Researcher: The binder covers a helical face of tubulin-specific chaperone A from Arthropoda, where charged side chains surround a few hydrophobic ones.

The target sequence is: MADPRIKQIKIKTGVVKRLAKEKLMYEKEADKEKAKLEKMQASGDADAYIIRKQEEVIKESLMMVPDTMKRYQMAYNELQEILVFKKN

The starting design, a 91-residue minibinder, is: GEILAKLDPVVLYFLLKRAVIAAEIVLEYVEDDDKEDPDFERKYKFAIAVFENFEKNKPKIKKILKENFPASAEDIIERIEKLAEKLRKIQ

Predicted structure:
Amino acid sequence: MADPRIKQIKIKTGVVKRLAKEKLMYEKEADKEKAKLEKMQASGDADAYIIRKQEEVIKESLMMVPDTMKRYQMAYNELQEILVFKKN
Amino acid sequence: GEILAKLDPVVLYFLLKRAVIAAEIVLEYVEDDDKEDPDFERKYKFAIAVFENFEKNKPKIKKILKENFPASAEDIIERIEKLAEKLRKIQ
Repeated sequence: MADPRIKQIKIKTGVVKRLAKEKLMYEKEADKEKAKLEKMQASGDADAYIIRKQEEVIKESLMMVPDTMKRYQMAYNELQEILVFKKN
Repeated sequence: GEILAKLDPVVLYFLLKRAVIAAEIVLEYVEDDDKEDPDFERKYKFAIAVFENFEKNKPKIKKILKENFPASAEDIIERIEKLAEKLRKIQ
């Protein structure tokens, strides 16, 4: 059996990688929804109800960014602690 | 099963989007052997649960999405259907 800390490092590295990707994905989703809103407003085809719903979706996607960043920072710190301990 | 169809449309749409993002992450990193990781397992289970509920109420949910999010409905429906098929393959 390999050093159990190696397995821990692999797992925590995965958490950090996935959270970094998750943050980028929410930013991308917000940008896509903004582009859709701009297109709807330029065309004049959507009523105020539809526009408001799109604005709410953009807001929800953007609110996930700081939440995901906080979780990323926590996961990164945990990985850093394991790496320092392993070095010792 | 009917919980998704009873939600406020914005809450429904964003829940579906969160499940889509979770599924995309799971599929991209499935080779990392992270199934013992609580975060990976949570994302996998969340996506599966949402997609199963979507399938059970598909016509009603599609109607809600098309009526409230006409610019986004086709895209998210297509993403869900594709991702659900891929997730079933990695059991």

Modeller: All structures and binding outcomes here are computed, with no measurement behind them. Each step mutates the binder and is compared with the incumbent, the best design so far.

Researcher: Binder K17 forms salt bridges with target E29 and E33, I25 rests against target R18, E22 and M25, and D37 touches target I11 and pairs with target R18. Before I put K17R/I25M/D37E on the order sheet, is it predicted to hurt binding?

Modeller: Yes, predicted binding suffers badly. The binder cannot be placed reliably, so there are no new contacts to interpret. The charges are preserved, which suggests shape matters, but no mutation can be singled out. The starting design stays.

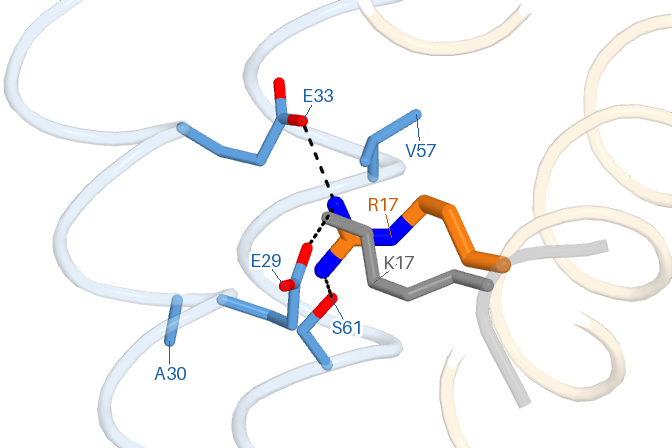
Binder K17R is shown near target E29, E33, V57 and S61, with the old side chain gray, the new one orange and target residues blue. In every panel, a dashed line is a polar contact in that particular model; the text goes by what most predictions agree on, which may be fewer bonds.

Researcher: Take binder D37 alone, in its loop beside target I11 and R18. Is D37N predicted to be the better binder?

Modeller: Yes, predicted better. Asparagine gives up the salt bridge but keeps touching target I11 and hydrogen-bonds to its backbone. An amide can donate a hydrogen bond where a carboxylate cannot, which may explain the gain. D37N becomes the incumbent.

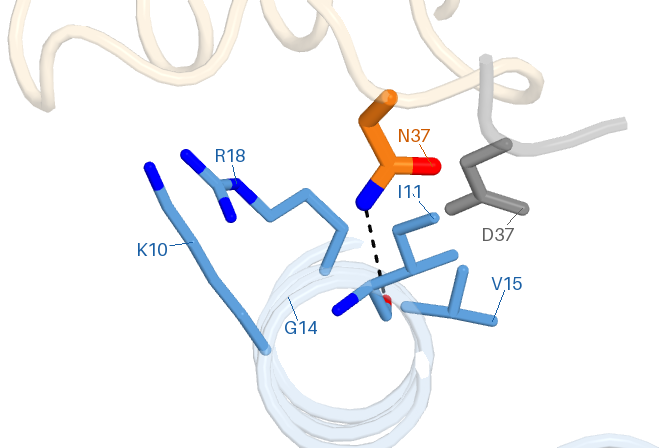
Binder D37N is shown with target I11, V15 and R18.

Researcher: Binder V10 touches target K53 and E56, I25 lies against target R18, K21 and M25, and N37 holds the target backbone. How is predicted binding affected by V10E/I25L/N37D?

Modeller: Very negatively. Binder E10 pairs with target K53, L25 trades target R18 for E22, and D37 regains its salt bridge but loses the backbone bond. Undoing the previous gain probably contributes, though the other mutations may too. The incumbent stands.

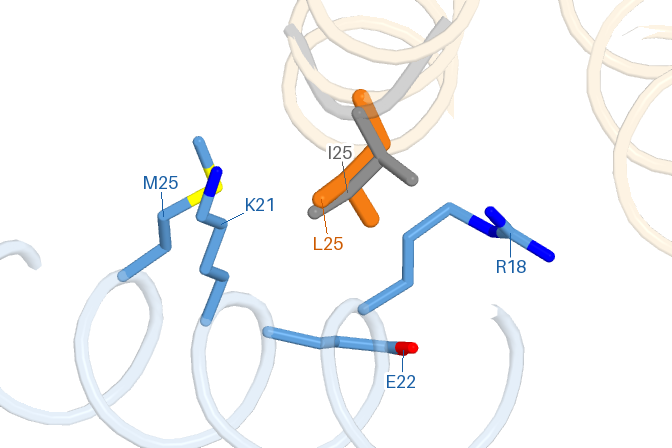
Binder I25L is shown with target R18, K21, E22 and M25.

Researcher: Binder D33, in helix 3, only grazes target K10. Which direction does predicted affinity move with D33G?

Modeller: It stays about where it is. Glycine makes no lasting contact, and the aspartate presumably contributed little. The mutation is not kept.

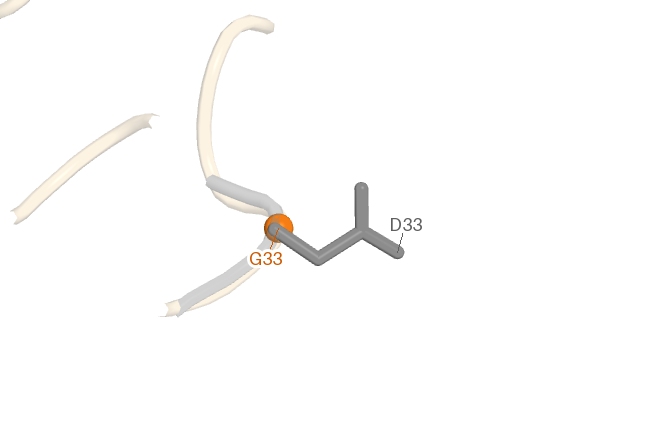
Binder D33G is shown with no target residue close enough to draw.

Researcher: Binder D8 and K60 have no stable target contact, while loop residue S72 hydrogen-bonds to target E33. Good or bad for predicted binding: D8L/K60E/S72T?

Modeller: Good. Binder L8 and E60 remain off the interface, and T72 just brushes target K36 and Q54. Elsewhere, binder K17 gains a hydrogen bond to target S61, while binder Y13 loses target E33. The contacts don't clearly explain the improvement. All three mutations join the incumbent.

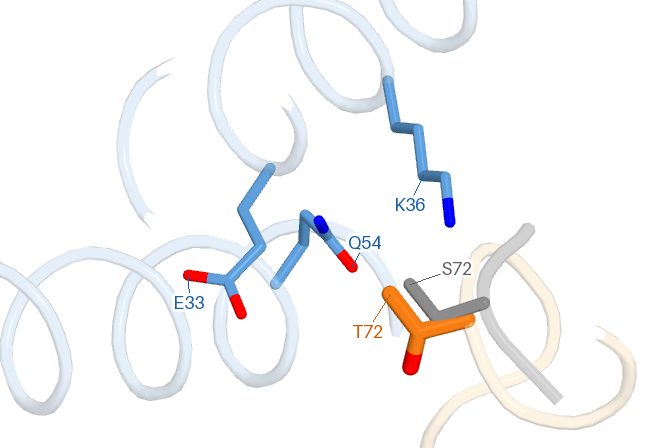
Binder S72T is shown with target E33, K36 and Q54.

Researcher: Binder K17, in helix 2, now links target E33 and S61. Is the predicted effect of K17Q on affinity positive, negative or null?

Modeller: Strongly negative. Glutamine keeps the hydrogen bond to target S61 but loses the salt bridge, and the binder shifts, with its E28 and Y29 leaving target K21. The lysine probably anchors the helix through both charge and reach. It stays.

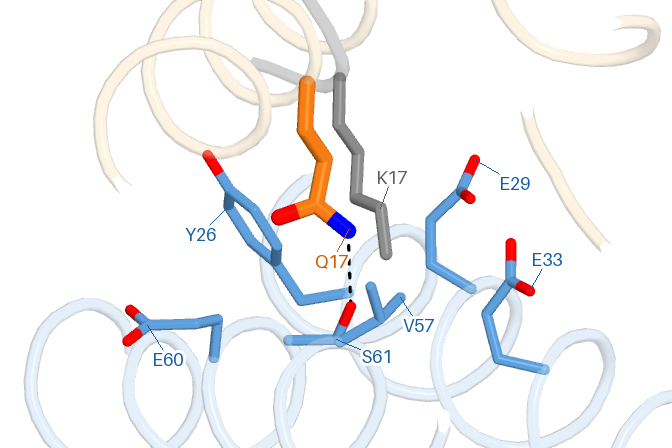
Binder K17Q is shown with target E29, E33 and S61.

Researcher: Binder I21, a turn along that helix, sits against target M25 and Y26. Before I order I21K, do the predictions say it hurts?

Modeller: Yes, severely, and no dependable binding arrangement emerges. Despite the target glutamates nearby, this spot probably needs a compact hydrophobic side chain, and burying a charge there would be costly. Isoleucine stays.

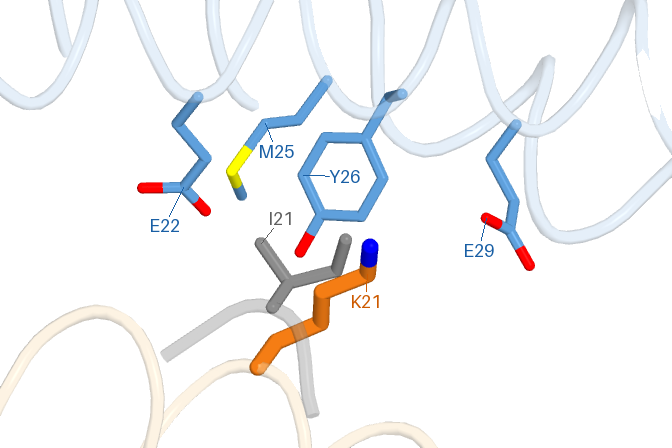
Binder I21K is shown with target E22, M25, Y26 and E29.

Researcher: Binder N37 touches target I11 and bonds to its backbone. Is N37F predicted to bind better?

Modeller: No, predicted worse. The ring lies across target K10, I11 and G14 but cannot make that hydrogen bond, and binder D39 loses target V15 and R18. Extra hydrophobic surface apparently doesn't repay the lost polar contacts. We keep asparagine.

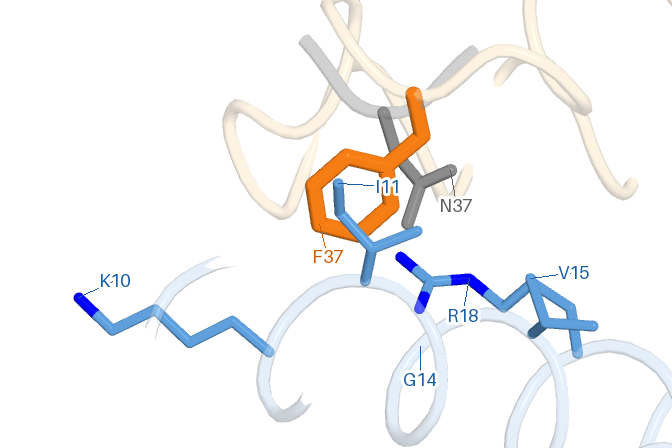
Binder N37F is shown with target K10, I11, G14 and R18.

Researcher: Binder F14 contacts target E60 and M64, and binder K43, in helix 4, sits near the like-charged target R18. How does F14N/K43R affect predicted binding?

Modeller: Positively. Binder N14 retains only target E60, while R43 lies against target R18 and forms a salt bridge with target E22, despite the positive target R71 nearby. That bridge may help, but the credit can't be divided. Both mutations enter the incumbent.

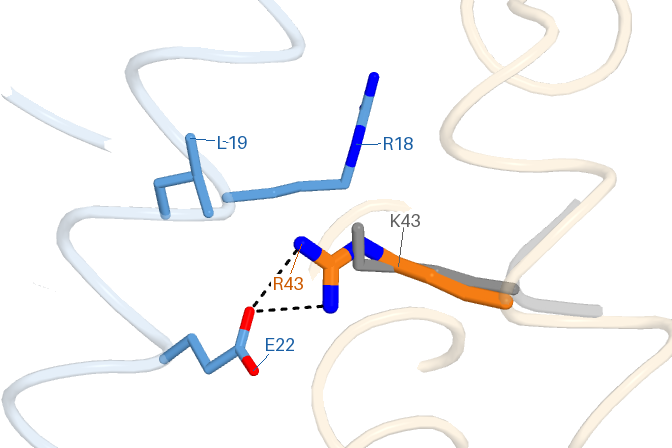
Binder K43R is shown with target R18, L19 and E22.

Researcher: Binder N14 touches target E60, I21 meets target M25 and Y26, and D39 touches target V15 and pairs with target R18. Which way does predicted affinity move with N14K/I21Y/D39I?

Modeller: Sharply downward. Binder K14 touches target E60 without a salt bridge, Y21 trades target M25 for E29, and I39 loses contact. Binder K17 also loses its hydrogen bonds. Crowding by tyrosine and the missing acid are both plausible causes. The incumbent is unchanged.

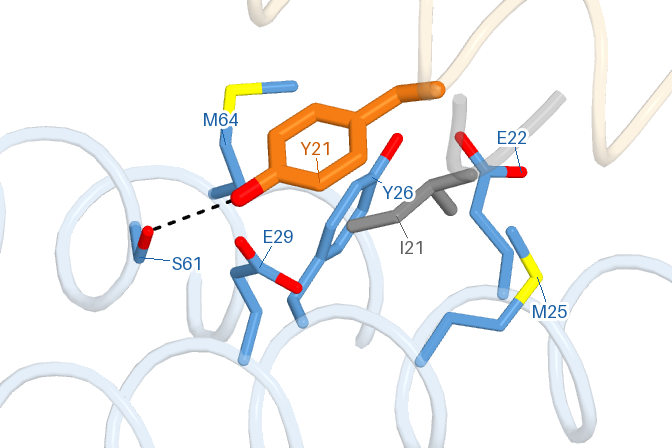
Binder I21Y is shown with target M25, Y26 and E29.

Researcher: Binder R43 leans on target R18 and pairs with target E22. Is R43M predicted to be good or bad for binding?

Modeller: Bad. Methionine still touches target R18 and removes the like-charge pairing, but the salt bridge goes, as does the one between binder D34 and target R18. Arginine's attraction to the glutamate seems to outweigh the repulsion, so it stays.

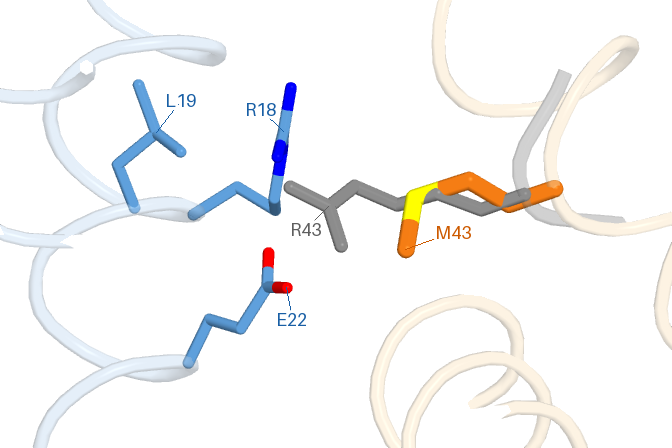
Binder R43M is shown with target R18, L19 and E22.

Researcher: Binder K17 touches target E29, pairs with target E33, and hydrogen-bonds to target S61 and the V57 backbone. Binder P70 rests against target M40 and I50. Is K17Y/P70D positive, negative or null for predicted affinity?

Modeller: Heavily negative. Tyrosine lies against target Y26 and E29 with none of the lysine's polar bonds, and binder D70 keeps only target M40. Losing the lysine could be enough, judging by K17Q, though an acid may also suit that hydrophobic patch poorly. Neither is kept.

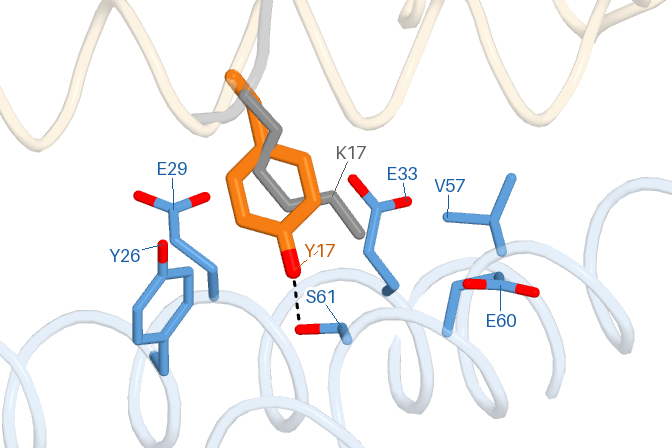
Binder K17Y is shown with target Y26, E29, E33 and S61.

Researcher: Binder D39 touches target V15 and pairs with target R18. Before D39E goes on the order sheet, is it expected to hurt binding?

Modeller: No, it's predicted to be essentially neutral. Glutamate keeps both interactions and lies closer against target R18, while binder N37 loses a hydrogen bond to that arginine. Either acid seems to serve, and the incumbent keeps aspartate.

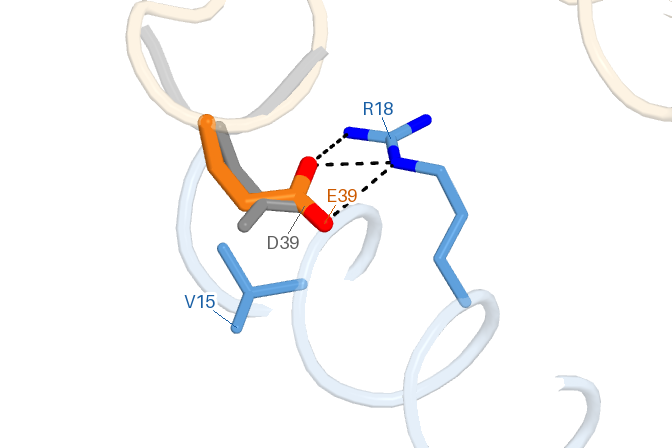
Binder D39E is shown with target V15 and R18.

Researcher: Binder D39 pairs with target R18, and R43 with target E22. Binder A71 nestles among target K36, M40 and Q54, making a backbone hydrogen bond with the last. Is D39E/R43D/A71V the better predicted binder?

Modeller: No, predicted far worse. Binder E39 and D43 both pair with target R18, but the bridge to target E22 disappears and binder N37 leaves target I11. Binder V71 keeps its neighbours without the hydrogen bond. Since D39E alone is neutral, suspicion falls on the charge reversal, the bulkier valine, or both. Nothing carries forward.

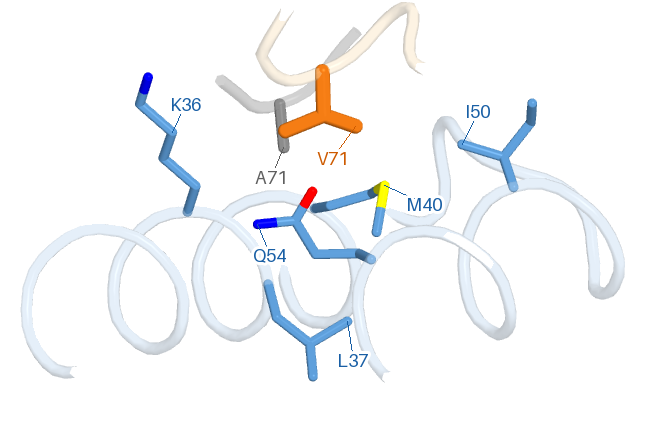
Binder A71V is shown with target K36, M40 and Q54.

Researcher: Binder K17 holds target E33, V57 and S61, E24 touches target M25, and D39 pairs with target R18. How does predicted binding respond to K17N/E24L/D39W?

Modeller: Very negatively, and the binder's position becomes uncertain. Removing both the lysine and the acid at 39 plausibly costs it separate anchors, but the individual effects are unknown. The incumbent remains.

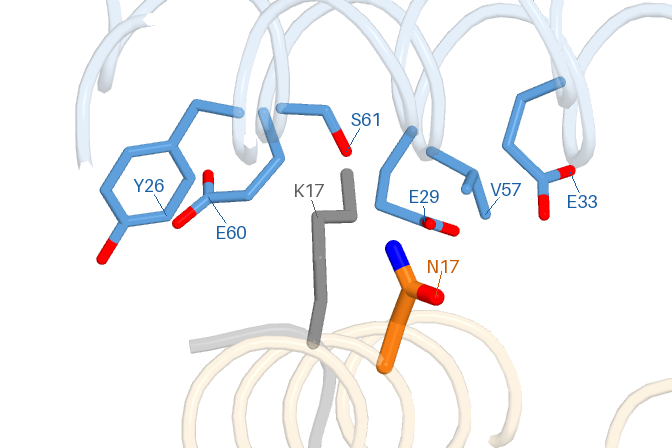
Binder K17N is shown with target E29, E33, V57 and S61.

Researcher: Binder I25 contacts target R18, E22 and M25, F40 skims target R18, and N68 hydrogen-bonds to target K53. Which direction does predicted affinity take with I25T/F40N/N68R?

Modeller: Downward. Binder T25 keeps only target R18, which N40 also touches, and R68 replaces the hydrogen bond with a positive charge beside target K53. Reduced packing and repulsion could each contribute. These mutations are dropped.

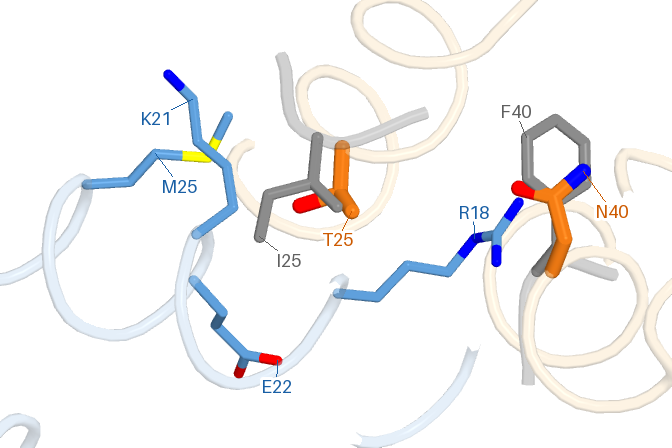
Binder I25T and F40N are shown with target R18, K21, E22 and M25.

Researcher: Which design comes out best overall?

Modeller: The one carrying D8L/F14N/D37N/K43R/K60E/S72T. It is predicted to bind far better than the start, with a confidently modelled interface.

Its sequence is: GEILAKLLPVVLYNLLKRAVIAAEIVLEYVEDDDKENPDFERRYKFAIAVFENFEKNKPEIKKILKENFPATAEDIIERIEKLAEKLRKIQ

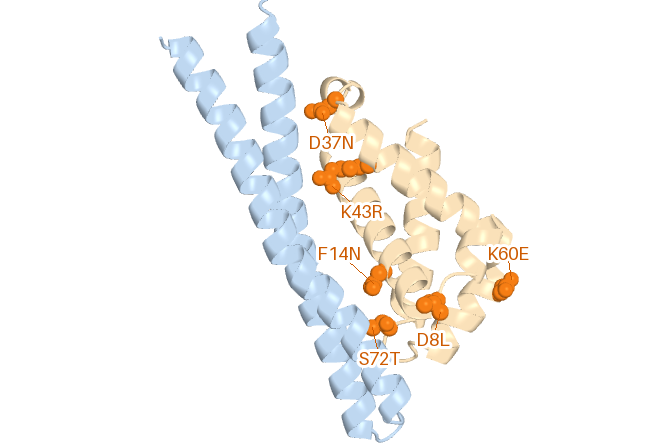
The final complex shows the target in pale blue and the binder in pale orange, with side chains that differ from the start as orange spheres.

Researcher: What does this target want from a binder?

Modeller: The predictions favor lysine at binder position 17, reaching target E33 and S61, and isoleucine at 21 against target M25 and Y26. They also favor asparagine at 37 for the target I11 backbone, and arginine at 43 for target E22. Single mutations support each of these. At 39, either acid serves to pair with target R18.

Less certainly, since they change only alongside other mutations, the predictions favor keeping binder I25 against target M25, N68 beside target K53, and the compact P70 and A71 against target M40. They argue against a neutral side chain at 17, a charge at 21, and trading the polar bonds at 37 or 43 for hydrophobic contact.